An arginine, positively charged and rich in hydrogen-bond donors, sits on a helix of the target, a bacterial GYD domain-containing protein. The binder facing it is a 70-residue helical miniprotein.

Target sequence: MKIKILGVYSEDAVKGMKDSSYAARVQQIEAMGSQIDSKLIDCDFLGGDLDVCVTMEVPDWSTALGLKQVIQMSGVFEEIMFYPVVDLDTIIGTMNKFAGVYKAPGKES

Starting binder: SEEEKEQLRQAIEALKAKLEANQEKMAELLKQLKENSENPEEIMKEYAGYFAENFDISDQIGAAEAKLAQ

Structure prediction before any mutation:
């Protein structure tokens, strides 16, 4: 499954990066992913309140949450958020299953 | 200088060796979680420590490689 990881680096992590490179960050993420049957798809460094958006392919959501726990325990991020990438057509299909059931009670014709 | 570049190459090789050694320890910790662990939190904590160390080592390698390219 595909996930998005959004993070804010700790002060110490930022200090360590100032003389580093995008390639070094990507290599470390790739190496970590290989230990948990996961693959880096993309890595974007952001210019706003969040510092990074990583896109990964992981085996399942439980693997993703295990990774989140380990990263949280490591202290390299001040804040980290994991989001599953979802299929909009499946969401719409589910909504449409309720369309015939949901008639607003008390609505006049 | 060529002397400075050679020192950087040696430093990079040492950092890569340490990073690889830590990766081996991390793989062993995952194996321990899988086989039998009465203390999974302690194993995860140890793994997280190596993750943080390798995070720093990766940036030190990146810094040294950038300097070597100058």
């Amino acid at each position: 499954m595909k996930i998005k990881i959004l993070g804010v680096y700790s002060e110490d992590a930022v200090k360590g990066m100032k003389d580093s490179s995008y390639a070094a960050r990507v290599q470390q993420i790739e190496a970590m992913g290989s230990q948990i049957d996961s693959k880096l798809i993309d890595c974007d460094f952001l210019g706003g309140d969040l510092d990074v958006c990583v896109t990964m392919e992981v085996p399942d959501w439980s693997t993703a949450l295990g990774l989140k726990q380990v990263i949280q325990m490591s202290g390299v991020f001040e804040e980290i958020m994991f989001y599953p990438v979802v299929d909009l057509d499946t969401i719409i299909g589910t909504m449409n299953k309720f369309a015939g059931v949901y008639k607003a009670p008390g609505k006049e014709s | 200088s060529e002397e400075e570049k050679e020192q950087l190459r040696q430093a990079i090789e040492a950092l890569k060796a340490k990073l690889e050694a830590n990766q081996e320890k991390m793989a062993e910790l995952l194996k321990q979680l899988k086989e039998n662990s009465e203390n999974p939190e302690e194993i995860m904590k140890e793994y997280a420590g190596y993750f943080a160390e390798n995070f720093d080592i990766s940036d030190q390698i990146g810094a040294a490689e950038a300097k070597l390219a100058q």

All structures and changes in binding here are computed, not measured. Each candidate carries substitutions in the binder and is compared with the current lead, initially the starting design.

Characterise the effect on binding of lysine 16 to glutamine with tyrosine 47 to methionine.

Prediction: Favourable; this becomes the current lead. Met47 gives up the tyrosine's hydrogen bond to target Gln35 but still rests against target Val70, a greasy neighbour suited to methionine. Position 16 makes no steady contact either way, and neither substitution is tested alone.

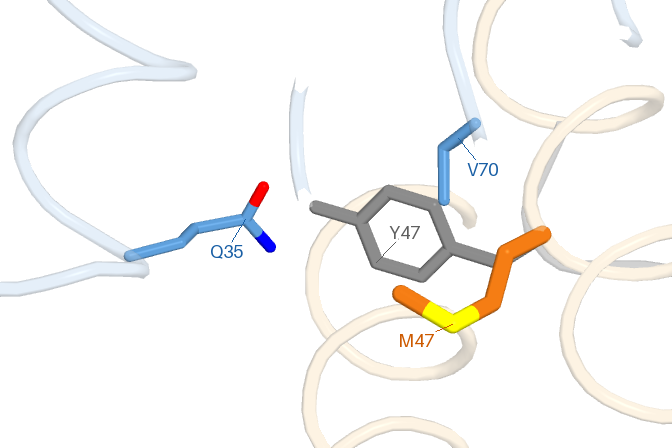
Tyrosine 47 to methionine near target Gln35 and Val70, with the old side chain gray, the new one orange and target residues blue. Throughout, dashed lines are the polar contacts of just the one model drawn; the discussion ignores those that don't recur across predictions.

Briefly: glutamine 23 to serine plus lysine 45 to leucine, and binding?

Prediction: No appreciable effect, so the lead stays. Ser23 still touches target Gln35, though a backbone hydrogen bond goes. Leu45 lies against target Met73 as the lysine did, suggesting either hydrocarbon chain serves.

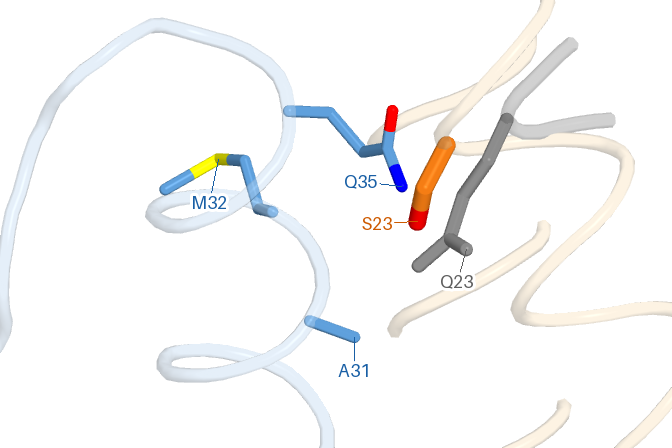
Glutamine 23 to serine near target Ala31, Met32 and Gln35.

Sort methionine 47 to aspartate, phenylalanine 51 to tryptophan and alanine 63 to serine, together, into one bin: stronger binder, weaker binder or no change.

Prediction: Much weaker binder, with no reliable placement. The lead's Phe51 nestles among target Met32, Ile71, Ser74 and Val76. Tryptophan may crowd them, or Asp47 may put charge against target Val70. Position 63 also changes, beside target Asp19.

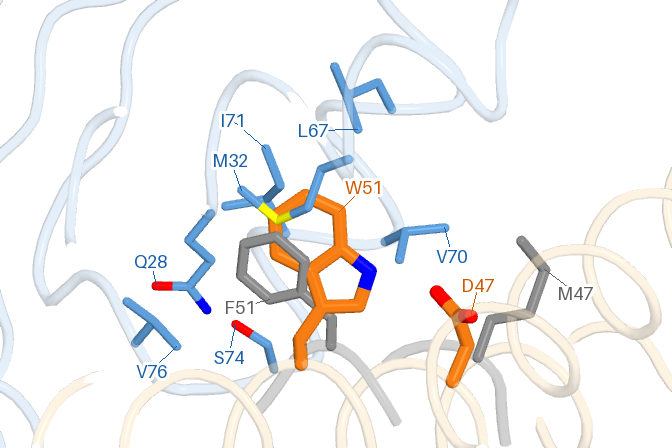
Phenylalanine 51 to tryptophan and methionine 47 to aspartate near target Met32, Val70 and Ile71.

Should methionine 26 to tryptophan, aspartate 59 to asparagine and glycine 62 to alanine go into affinity maturation together?

Prediction: Optional; binding seems unaffected, and the lead is unchanged. Trp26 extends beyond target Met32 to Gln35, Ile36 and Leu67. Asn59 trades a salt bridge with target Arg25 for a hydrogen bond, and Ala62 meets target Ser20. Gains and losses may cancel.

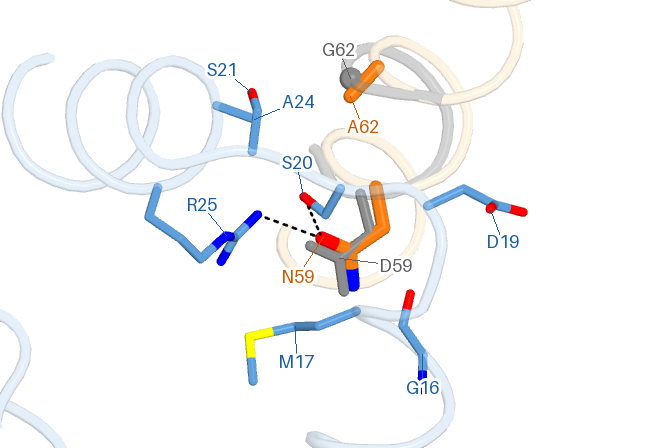
Aspartate 59 to asparagine and glycine 62 to alanine near target Gly16, Ser20 and Arg25.

Does methionine 26 to tryptophan with serine 58 to threonine enhance binding?

Prediction: No, binding is about the same, and neither is kept. Trp26 leaves target Met32 for Ile36 and Leu67. Thr58 leans on target Ala24, Arg25 and Gln28 but loses serine's hydrogen bond to the Ala24 backbone.

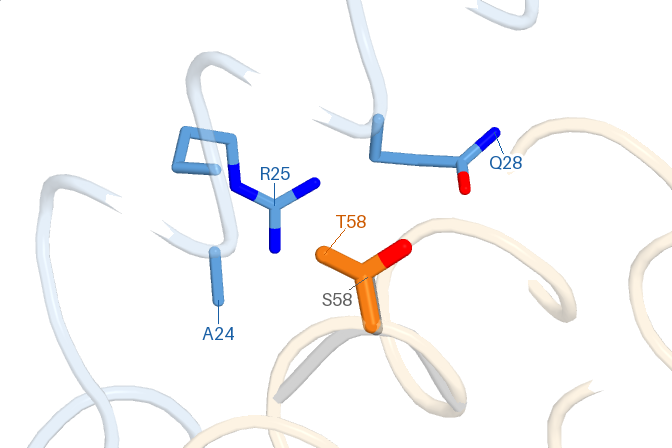
Serine 58 to threonine near target Ala24, Arg25 and Gln28.

Where does a candidate with methionine 26 to isoleucine, alanine 48 to glutamine and alanine 52 to asparagine land relative to the current lead?

Prediction: Far below it, with its position uncertain. Ala48 fits against target Val70, Met73 and Ser74, while Ala52 grazes Ser74 and Val76. Larger polar side chains could hold the helix away, though Ile26 may contribute.

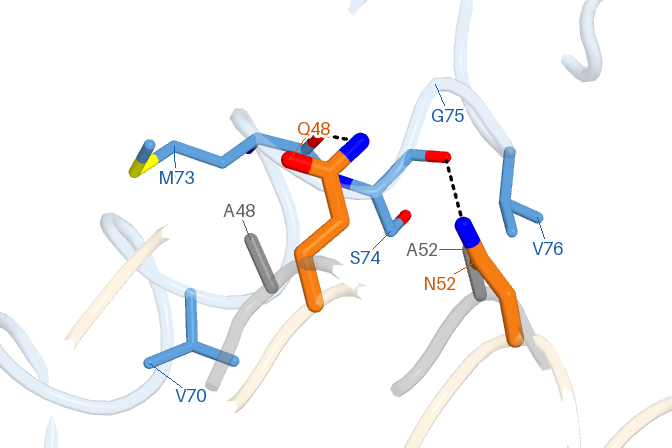
Alanine 48 to glutamine and alanine 52 to asparagine near target Val70, Met73 and Ser74.

Characterise the combined effect of glutamine 23 to asparagine, alanine 27 to asparagine and aspartate 59 to glutamine.

Prediction: Strongly unfavourable, and no dependable complex emerges. Asp59 bonds with target Ser20 and Arg25, which the longer glutamine may overshoot. Both asparagines, near target Gln35 in the lead, could also weaken the first helix.

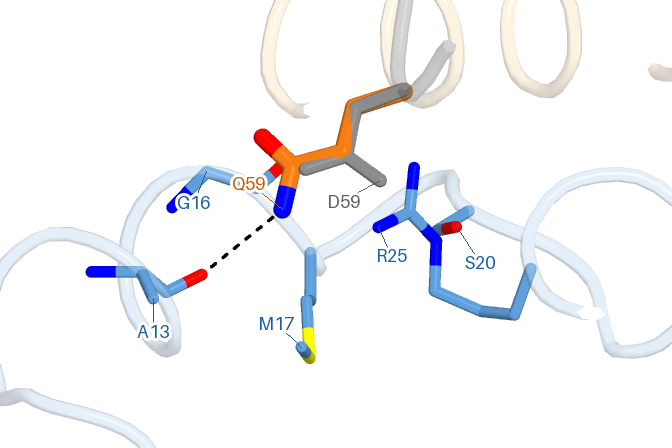
Aspartate 59 to glutamine near target Met17, Ser20 and Arg25.

Briefly: leucine 30 to histidine plus phenylalanine 51 to glutamate, and binding?

Prediction: Impairs it severely, leaving the docking unresolved. Leu30 only brushes target Gln35 and Ile36, so the likelier cause is a charge replacing the ring among target Met32, Ile71 and Val76.

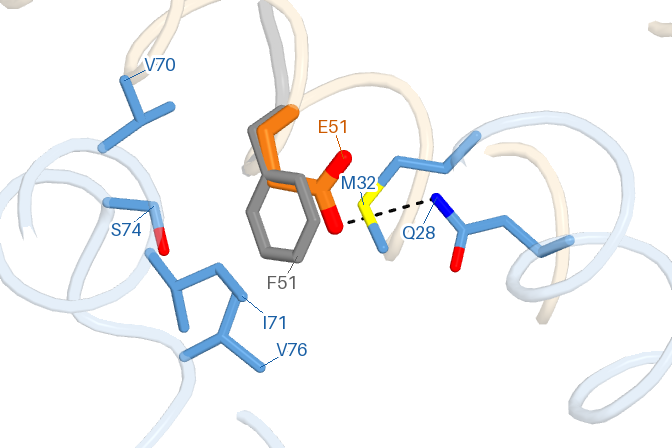
Phenylalanine 51 to glutamate near target Met32, Ile71 and Val76.

Is leucine 30 to valine with serine 58 to threonine a stronger binder, a weaker one or no change?

Prediction: Weaker binder. Val30 finds no steady partner, Thr58 again lacks the bond to target Ala24, and binder Met26 loses target Met32. Thr58 also appeared in a neutral candidate, so its share is unclear.

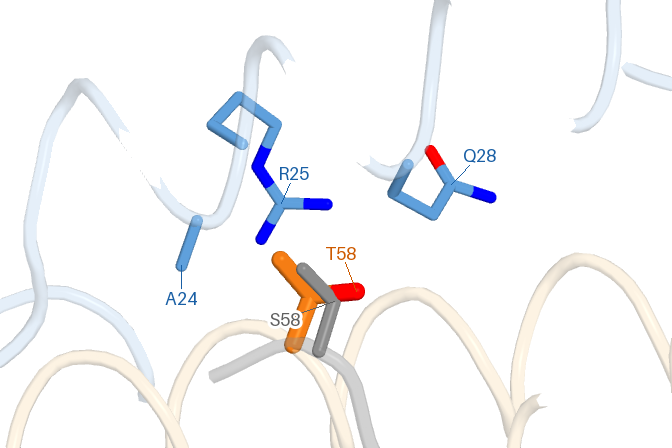
Serine 58 to threonine beside target Ala24, Arg25 and Gln28.

Should phenylalanine 55 to asparagine with glycine 62 to alanine go into affinity maturation?

Prediction: No; the pair seems to undermine binding badly and yields no trustworthy arrangement. Phe55 contacts target Tyr9, Ala13, Met17, Arg25 and Val76, a largely nonpolar pocket that asparagine probably cannot fill. Ala62 was tolerated earlier.

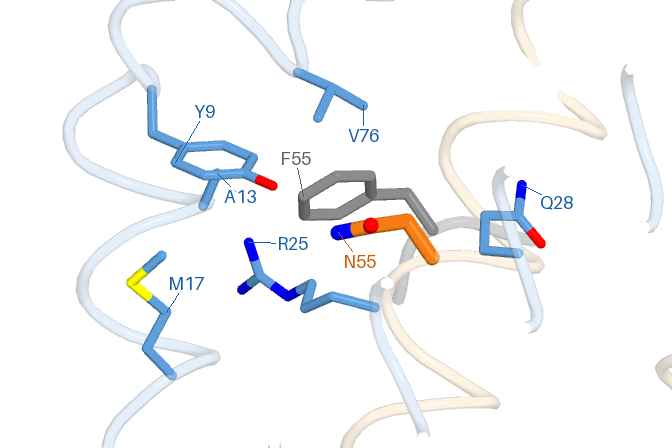
Phenylalanine 55 to asparagine near target Tyr9, Met17, Arg25 and Val76.

Do glutamine 23 to threonine, asparagine 36 to glycine and phenylalanine 55 to tryptophan together enhance binding?

Prediction: No, they reduce it, and the placement is doubtful. Tryptophan may be too bulky for Phe55's pocket. The other substitutions, one by target Gln35 and one in a binder loop without steady contact, cannot be excluded.

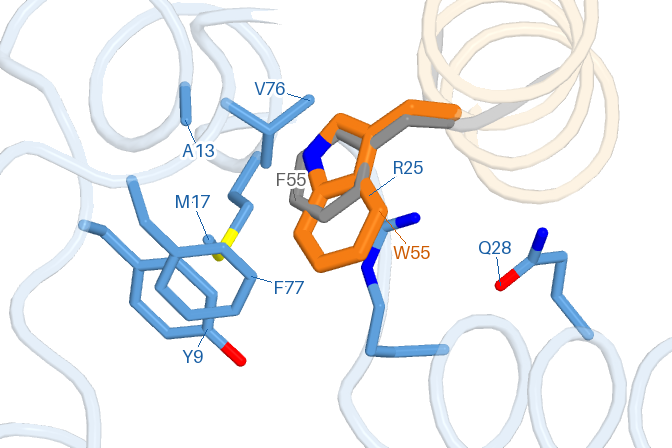
Phenylalanine 55 to tryptophan near target Tyr9, Met17, Val76 and Phe77.

Where does glutamate 28 to proline with leucine 30 to valine land against the current lead?

Prediction: Above it, and it takes over as lead. Val30 now rests on target Ile36, and binder Lys34 gains a salt bridge to target Asp37. Pro28 has no steady target contact. Since Val30 also featured in a weaker candidate, proline may help by reshaping the first helix, though prolines usually destabilise helices.

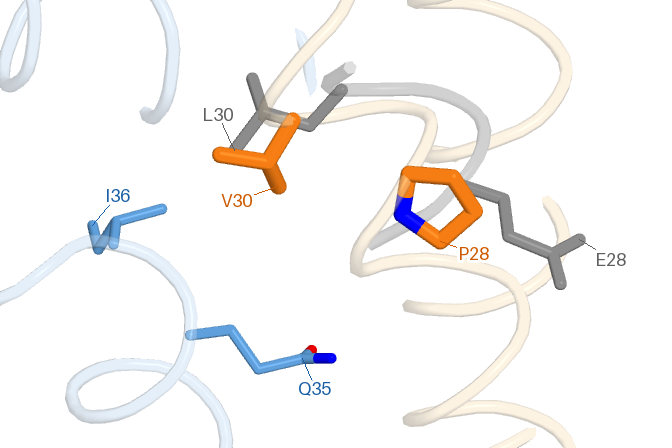
Leucine 30 to valine and glutamate 28 to proline, with target Gln35 and Ile36.

Characterise the effect of phenylalanine 51 to isoleucine with phenylalanine 55 to tyrosine.

Prediction: Strongly unfavourable. Ile51 loses target Ile71 and Val76 while picking up Val70. Tyr55 loses target Tyr9, Ala13 and Met17, reaching Gln28 instead. Both seem to sit less deeply, tyrosine perhaps because its hydroxyl resists burial.

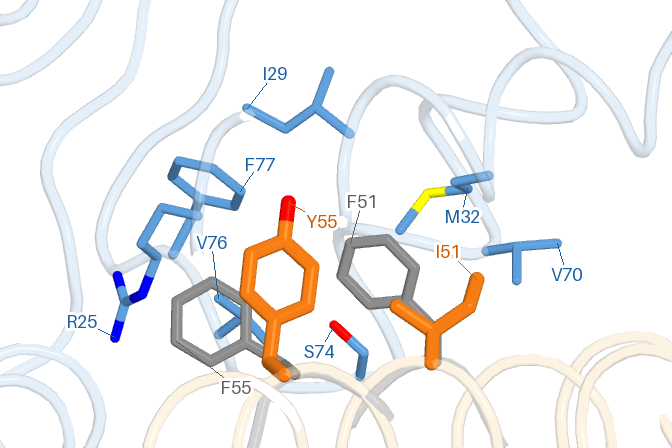
Phenylalanine 55 to tyrosine and phenylalanine 51 to isoleucine near target Arg25, Met32 and Val76.

Briefly: lysine 34 to arginine plus aspartate 59 to phenylalanine, and binding?

Prediction: Impairs it greatly. Arg34 keeps the salt bridge to target Asp37 and adds contact with Ile36. Phe59 touches target Arg25 but cannot pair with its charge, and binder Phe55 loses target Met17 and its backbone bond with Arg25. The ring at 59 is the likelier culprit.

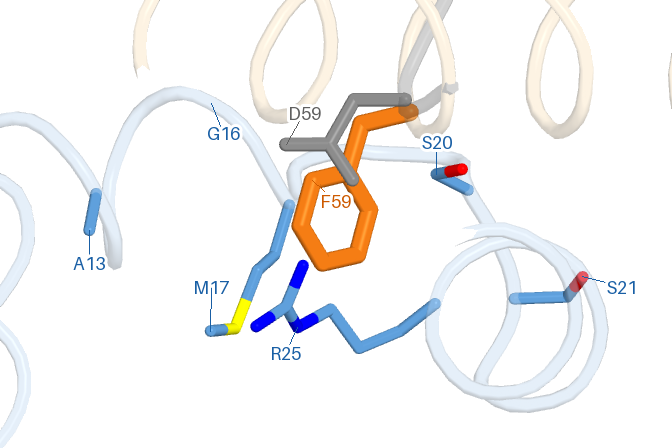
Aspartate 59 to phenylalanine near target Met17, Ser20 and Arg25.

Sort methionine 44 to tyrosine with alanine 63 to asparagine: stronger binder, weaker binder or no change.

Prediction: Much weaker binder, with no convincing complex. Flexible Met44 lies on target Gln69 and Val70, and small Ala63 on target Asp19. Either replacement might fit poorly; the old contacts cannot settle which.

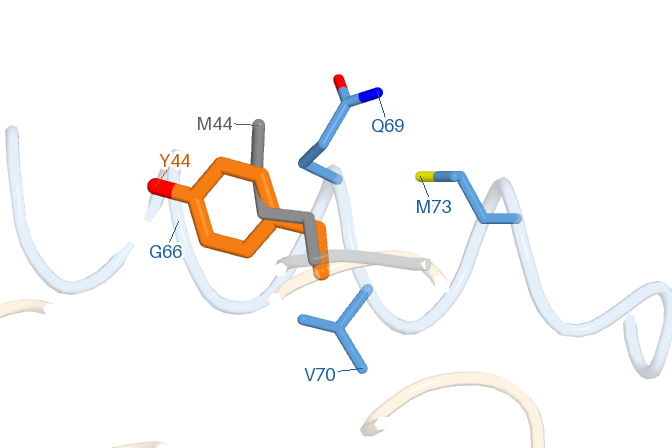
Methionine 44 to tyrosine near target Gln69, Val70 and Met73.

Should glutamine 23 to threonine, aspartate 59 to asparagine and glycine 62 to alanine go into affinity maturation together?

Prediction: Yes; they seem to boost binding and are carried forward. Thr23 settles against target Ala31 and Gln35. Asn59 replaces the salt bridge with hydrogen bonds to target Arg25, Ser20 and the Gly16 backbone, since an amide both donates and accepts. Ala62 touches target Ser20 and may steady the helix. Those last two were neutral alongside Trp26 in an earlier lead, so credit belongs to the combination.

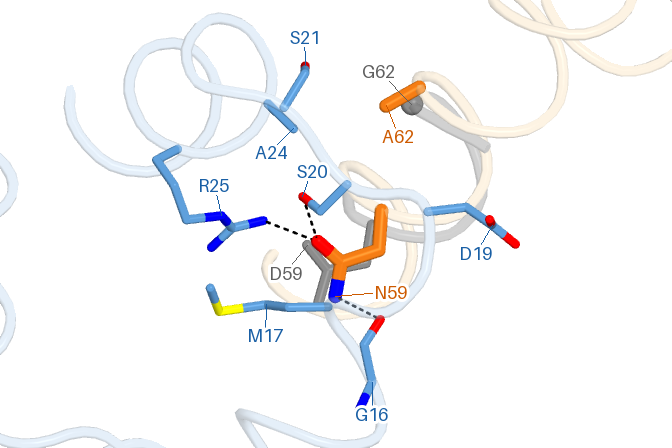
Aspartate 59 to asparagine and glycine 62 to alanine beside target Gly16, Ser20 and Arg25.

This candidate is the best overall, with a confidently modelled interface and far better predicted binding than the start. It carries Gln16, Thr23, Pro28, Val30, Met47, Asn59 and Ala62.

Final binder: SEEEKEQLRQAIEALQAKLEANTEKMAPLVKQLKENSENPEEIMKEMAGYFAENFDISNQIAAAEAKLAQ

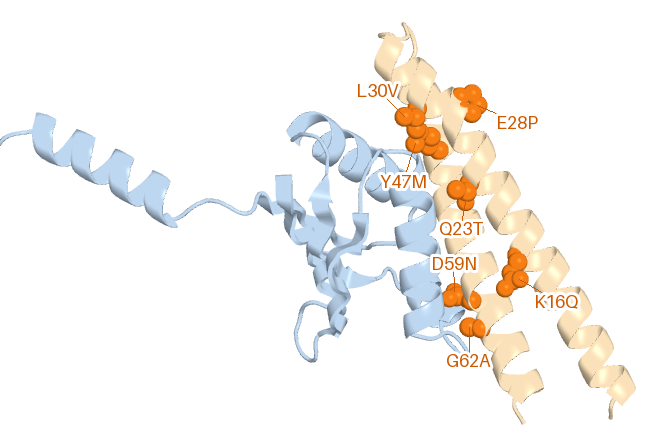
The final complex, target pale blue and binder pale orange, with side chains that differ from the start as orange spheres.

The predictions favour phenylalanine at binder positions 51 and 55, filling the nonpolar surface around target Met32, Ile71, Val76, Tyr9 and Met17. Every candidate replacing either fares worse, although always with other substitutions. Nearby, they favour small alanines at 48 and 52 against target Ser74, and flexible methionines at 44 and 47 over target Val70.

Around target Ser20 and Arg25, they favour a short hydrogen-bonding residue at 59, asparagine or aspartate, with Ser58, Ala62 and Ala63 alongside. On the binder's first helix, Thr23 and Val30 meet target Gln35 and Ile36, and Lys34 pairs with target Asp37. The predictions argue against charge at 47 or 51, larger residues at 48 and 52, and a long or aromatic side chain at 59.